# Substitutions in a minibinder against NADH-quinone oxidoreductase subunit I

The surface covered by the binder on bacterial NADH-quinone oxidoreductase subunit I comprised a C-terminal strand with charged side chains, largely nonpolar helical segments, and loops containing cysteine and proline.

Target sequence: MAKVTINENRCKGCKLCISVCPKKIIIVQDKLNSKGFHPVGISDMEKCIGCAFCAMMCPDCVIEVEK

Starting binder, 93 residues: DPYGETIRMKEERKDGKRYPRMIIYDKNDNEILRHDPAKDSSSYYEMLSPDEAILKMYKDQISLIRKNGLSDSLLKLIEELEKMFLDFLKKNQ

The two are predicted to dock like this:
């Protein structure tokens, strides 16, 4: 099963990862991180296919994908 | 899949560069391939758009797999991911 880990405290909520997720499982969360941004999260990890598009797109390098 | 490949993109920042290294592990968690865009040609990656950089990352991975004589199943996996990304880009144009 694929696994995605997001460093929420470094995420600036730019939403680029959302645009490239083929399963559309990345969402902007309601909470604020320590820097005042709404970080992204994964709505349904079981649907992740492990493509790592999100990690490659992230300009802050806060996403790790394991397949 | 006889290798049980895991694609792990580790968070590791280098001097303002944004593309993480990409590491492939076998089913026993042994590292079988390491591609670090920051070490290989970070200036070339910075000259590319984000989409072009991701495509180059896949092409560099394919080249490394071939040079190191790794399995055809791993090569096909990475080629499938590259194709998926290209198809995804067409849908977003």
């Amino acid at each position: 099963m694929a696994k995605v880990t997001i460093n929420e405290n470094r995420c600036k909520g730019c939403k680029l990862c959302i645009s490239v997720c083929p399963k559309k499982i990345i969402i902007v969360q309601d909470k604020l991180n320590s820097k005042g941004f709404h970080p992204v999260g994964i709505s349904d990890m079981e649907k992740c296919i492990g493509c790592a598009f999100c990690a490659m797109m992230c300009p802050d390098c806060v996403i790790e994908v394991e397949k | 899949d006889p290798y049980g490949e895991t694609i792990r993109m580790k968070e590791e920042r280098k001097d303002g560069k944004r593309y993480p290294r990409m590491i492939i592990y076998d089913k026993n968690d042994n590292e079988i391939l390491r591609h670090d865009p920051a070490k290989d040609s970070s200036s070339y990656y910075e000259m590319l758009s984000p989409d072009e950089a991701i495509l180059k990352m896949y092409k560099d991975q394919i080249s490394l797999i071939r040079k190191n004589g790794l399995s055809d199943s791993l090569l096909k996996l990475i080629e499938e991911l590259e194709k998926m990304f290209l198809d995804f880009l067409k849908k977003n144009q």

All structures and binding outcomes described here were computed, and none was measured in an assay. Each variant was made from, and compared with, the best design up to that point, called the template. The first template was the starting binder, which could not be placed reliably on the target.

1. M9L+K10N changed neighboring residues in the binder's first strand, neither with assignable contacts. The variant ranked lower than the template. Its placement was also uncertain, so no contact could account for the decline.

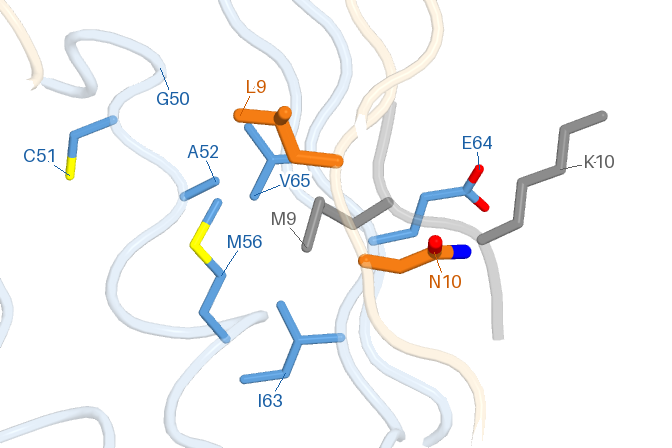
M9L+K10N near target A52, M56, E64 and V65, with old side chains in gray, new ones in orange and target residues in blue. Each close-up shows one of several predicted models, with close polar atoms joined by dashes; a bond that most other predictions lack is treated as absent in the text.

2. R13Y+P20I replaced an arginine in the binder's first strand and a proline in its second. Predicted affinity was lower. Without a dependable model of the complex, the cause remained open.

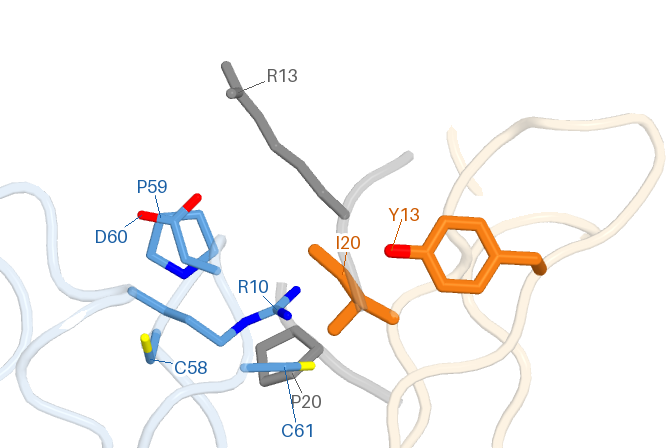
R13Y+P20I near target P59, D60 and C61, with the old binder overlaid on the new pose.

3. R8K+F85A kept a positive charge in the binder's first strand and removed an aromatic ring from its second helix. The pair was predicted to be deleterious, and the binding mode stayed unresolved.

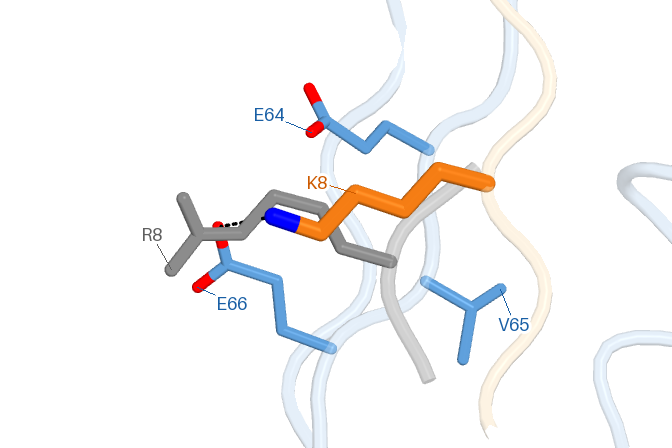
R8K beside target E64, V65 and E66.

4. K10E+M57G reversed a charge in the binder's first strand and put glycine in its first helix. This was a poorer predicted binder, again without a settled position. Glycine may have destabilized the helix, but the two effects could not be separated.

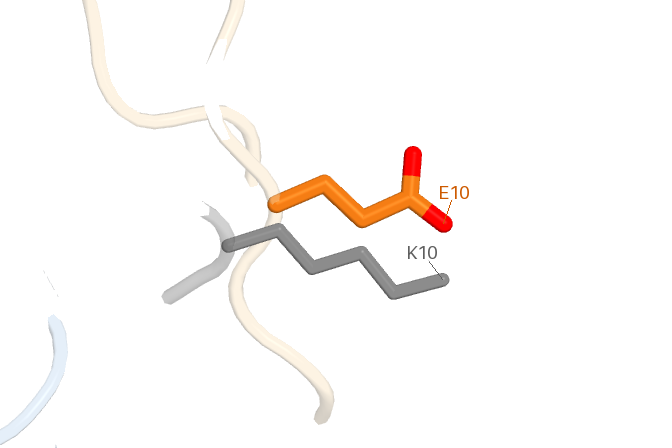
K10E, with the old binder overlaid on the new pose and no target residue close enough to draw.

5. E5L+L81K made a binder loop position nonpolar and a second-helix position charged. The variant ranked lower, and its placement was too doubtful to suggest why.

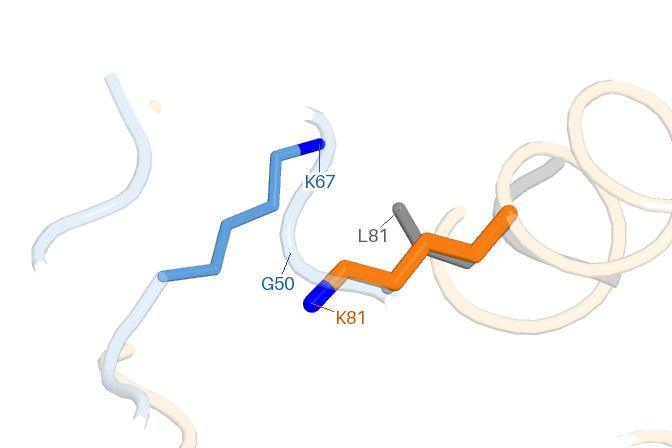
L81K near target G50 and K67, with the old binder overlaid on the new pose.

6. L77M exchanged a second-helix leucine, whose contacts were unknown, for methionine. Predicted affinity was higher, and this variant became the template. The binder now had a defined pose, with M77 resting against target K67. The longer, unbranched side chain may have fitted better along the lysine's hydrocarbon stem.

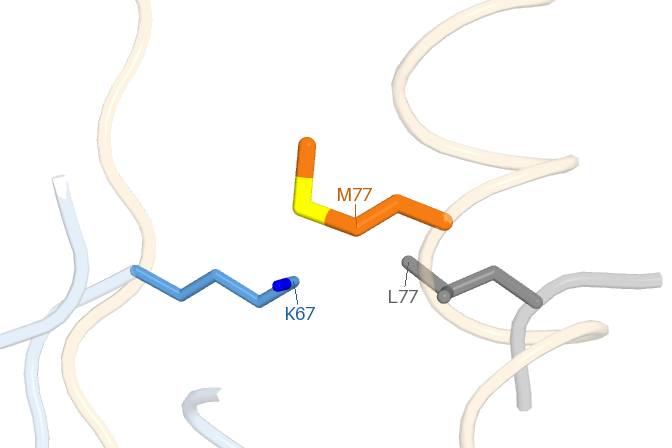
L77M beside target K67.

7. L81E introduced an acid where leucine had touched target G50, C51 and K67. It was predicted to be deleterious. E81 formed a salt bridge with K67, which binder I7 also packed against, but lost the contacts with G50 and C51, while binder R18 left target C61. The charge pair apparently did not repay the lost packing.

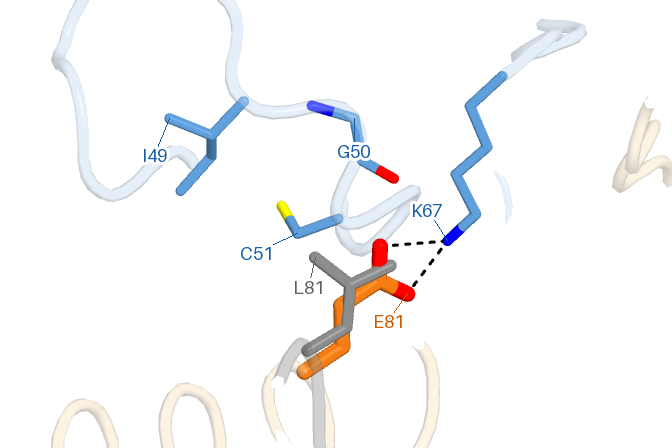
L81E among target I49, G50, C51 and K67.

8. T6K+E11A altered the binder's first strand, where T6 lay against target E66 and E11 against target M56 and C61. The variant ranked far higher, and both substitutions were carried forward. The new residues kept the same partners, so contacts alone did not explain the gain. Alanine may have spared a nonpolar patch an unwelcome charge, and lysine may have complemented E66, but neither was tested alone.

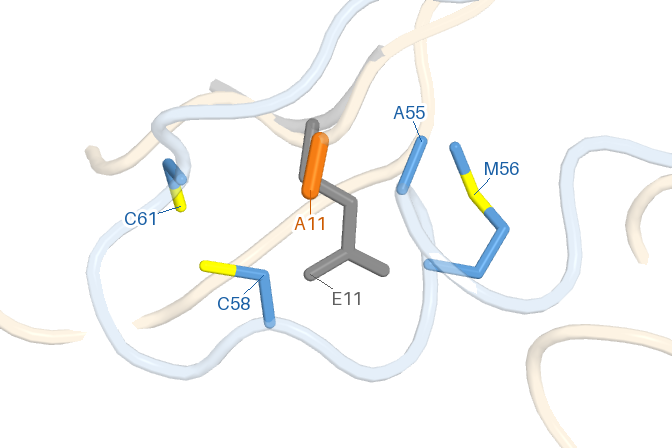
E11A near target A55, M56, C58 and C61.

9. E12Y+R13Q replaced a glutamate that grazed target C61 and an arginine hydrogen-bonded to the backbone of target P59. The result was expected to be a weaker binder. Y12 remained peripheral and Q13 preserved the hydrogen bond, leaving no evident cause at the interface.

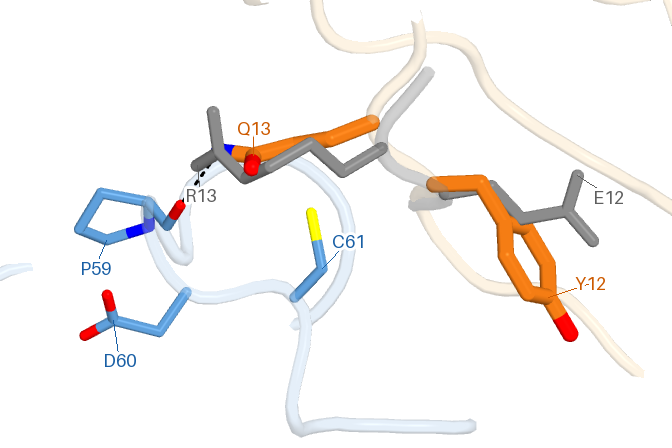
E12Y+R13Q beside target P59, D60 and C61.

10. I54M+M57I swapped two residues in the binder's first helix; both had contacted target M56, and I54 also met target F53. Predicted affinity was lower. The partners were unchanged, so side-chain shape may have mattered in a way the contacts did not reveal.

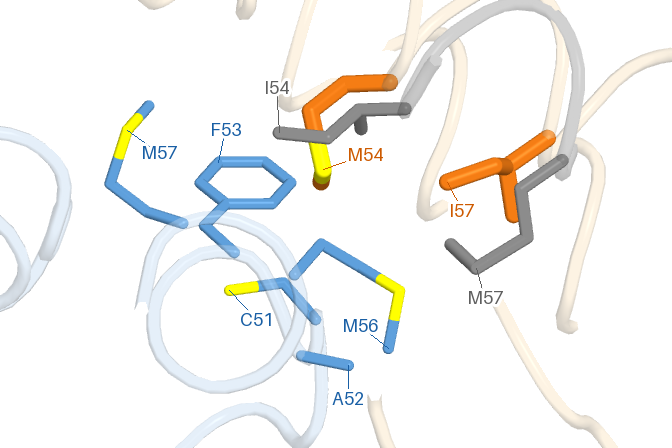
Binder I54M+M57I facing target F53, M56 and M57.

11. R18Y+M84H changed the binder's second strand and second helix. R18 had hydrogen-bonded to the backbone of target M56 and C58 and lain along C58, P59 and C61, while binder M84 touched target I49. This was a far poorer predicted binder. Y18 still met P59 and C61 but made no hydrogen bonds to the target, and H84 stayed against I49. Losing arginine's backbone bonds was a plausible cause, as was placing polar histidine against isoleucine.

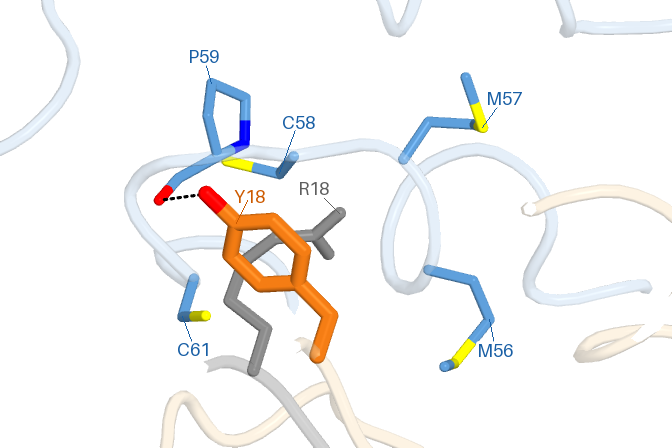
R18Y near target M56, C58, P59 and C61.

12. L81E was applied to the template carrying T6K+E11A, in which L81 contacted target C51 and K67. Here it was predicted to be neutral. E81 formed the salt bridge with K67 and, unlike in variant 7, retained C51, which may explain the milder outcome. Binder I7 and I54 gained packing with target K67 and M57, respectively, while binder K6 lost its packing with target E66. The template was unchanged.

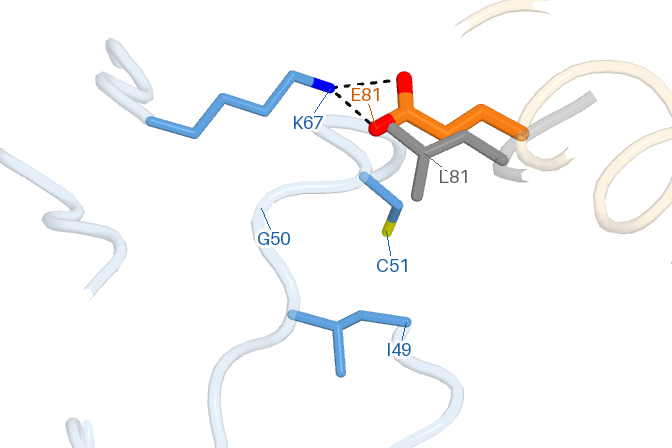
L81E beside target I49, G50, C51 and K67.

13. M9Q+R18G replaced a methionine that touched target A52 and paired through its backbone with target V65, along with the arginine bonded to target M56 and C58. Predicted affinity was far lower. Q9 preserved the methionine's contacts, whereas G18 made no lasting contact. Binder R8 switched its salt bridge from target E66 to E64, and binder R21 lost its own with E64. Together with variant 11, this pointed to R18 as an anchor, although neither variant isolated it.

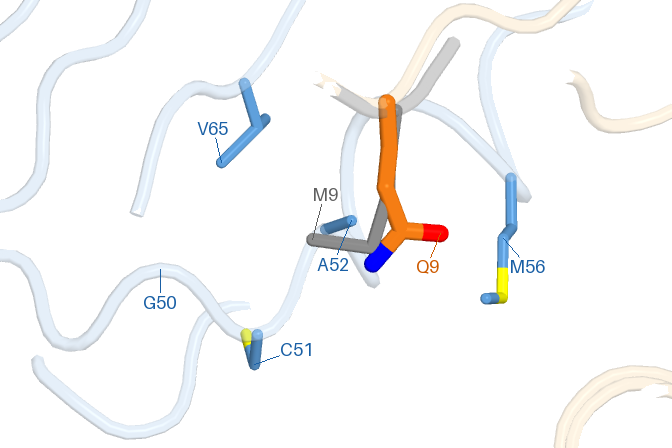
M9Q near target A52, M56 and V65.

14. A53M+L81E lengthened a first-helix alanine that had no persistent target contact and replaced the leucine lying against target C51 and K67. The pair was predicted to be beneficial and entered the template. Binder M53 reached target M56, E81 behaved as in variant 12, and binder M84 gained target F53. Since L81E alone had been neutral on the same template, the gain probably came from A53M covering more nonpolar surface.

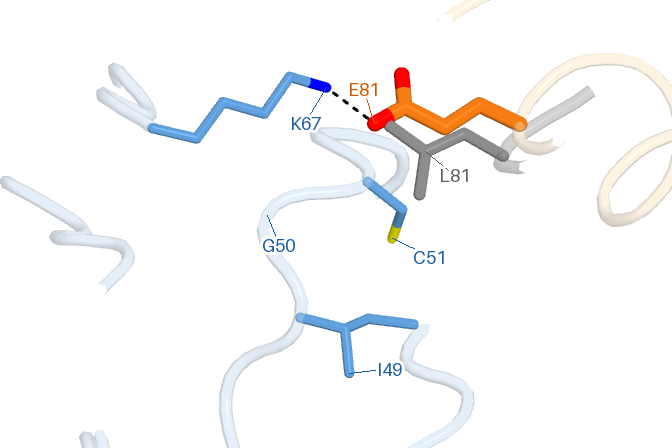
L81E with target I49, G50, C51 and K67.

15. K6Y+D51I changed two marginal binder residues: K6 had brushed target E66 and K67, and D51 target M57. The variant ranked lower. Y6 settled against E66 and I51 against target F53, but binder I54, M77 and E81 lost their packing with target M57, K67 and C51, respectively. Binder K10 also approached the like-charged target R10. These costs seemingly outweighed the new packing.

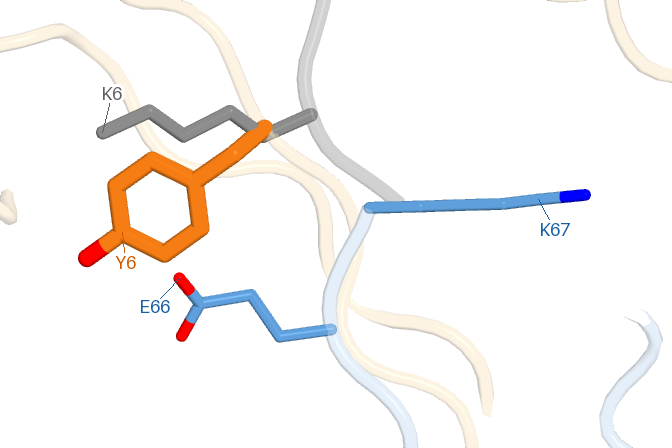
K6Y beside target E66 and K67.

16. E52K+M84L reversed a binder charge that had no regular target partner and replaced a methionine touching target P22, I49 and F53. Predicted affinity was essentially unchanged, and the template was kept. K52 likewise found no partner, L84 held P22 and F53 without I49, and binder A11 lost target C61. Position 84 thus appeared to tolerate another aliphatic side chain.

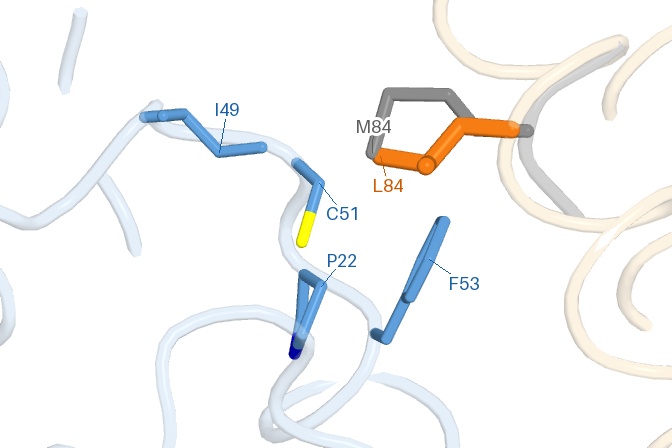
M84L among target P22, I49, C51 and F53.

17. R8A+F85A shortened two large binder side chains. R8 had lain across target E64 and E66, forming a salt bridge with the latter, and F85 had met target F53. The variant was expected to be a much weaker binder. A8 retained only E64, and A85 still touched F53. Elsewhere, binder M9 gained packing while binder E81 and M84 lost some. The missing salt bridge, the missing ring, or both could have been responsible.

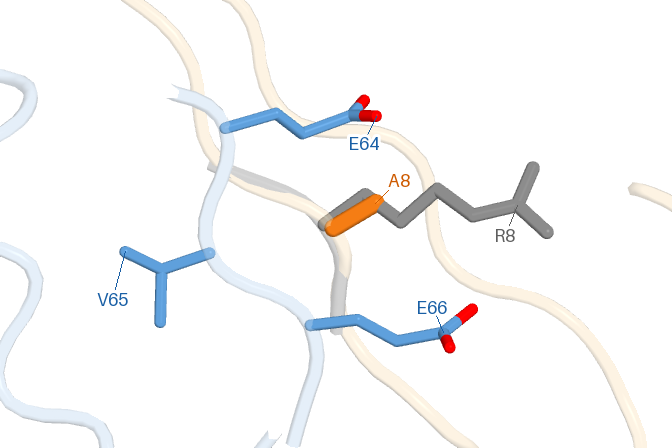
R8A beside target E64, V65 and E66.

The best design overall was variant 14, which carried T6K+E11A+A53M+L77M+L81E. It ranked far higher than the starting binder and had a confidently predicted interface.

Final sequence: DPYGEKIRMKAERKDGKRYPRMIIYDKNDNEILRHDPAKDSSSYYEMLSPDEMILKMYKDQISLIRKNGLSDSLLKMIEEEEKMFLDFLKKNQ

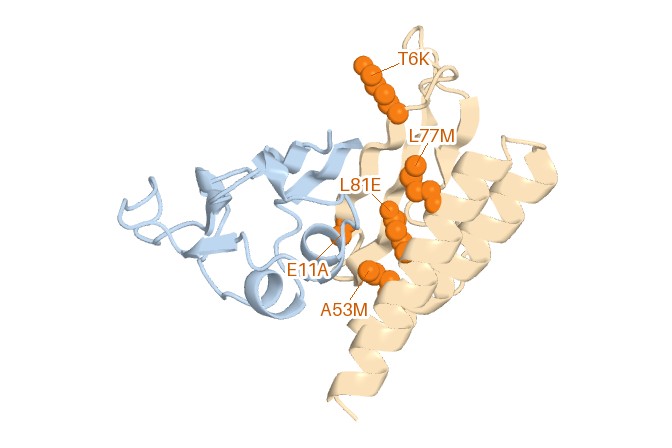
The whole final complex, with the target in pale blue, the binder in pale orange and side chains differing from the start as orange spheres.

The predictions favored a binder strand paired with the target's C-terminal strand, through backbone hydrogen bonds from binder I7 and M9 to target K67 and V65. Complementary charges flanked this pairing, with binder R8 and R21 meeting target E66 and E64. Methionine was preferred to leucine at binder position 77, beside target K67, whereas a salt bridge from position 81 brought no predicted benefit alone. At the target's M56 to C61 segment, the favored arrangement had binder R13 and R18 donating hydrogen bonds to the backbone, with a small, uncharged residue at position 11.

From the binder's helices, the predictions favored nonpolar side chains: M53, I54 and M57 around target M56, M84 and F85 against target F53, and F88 against target V20. They argued against removing binder R18, trimming R8 and F85, or adding peripheral bulk at the expense of existing packing, although each of these cautions rested on paired substitutions.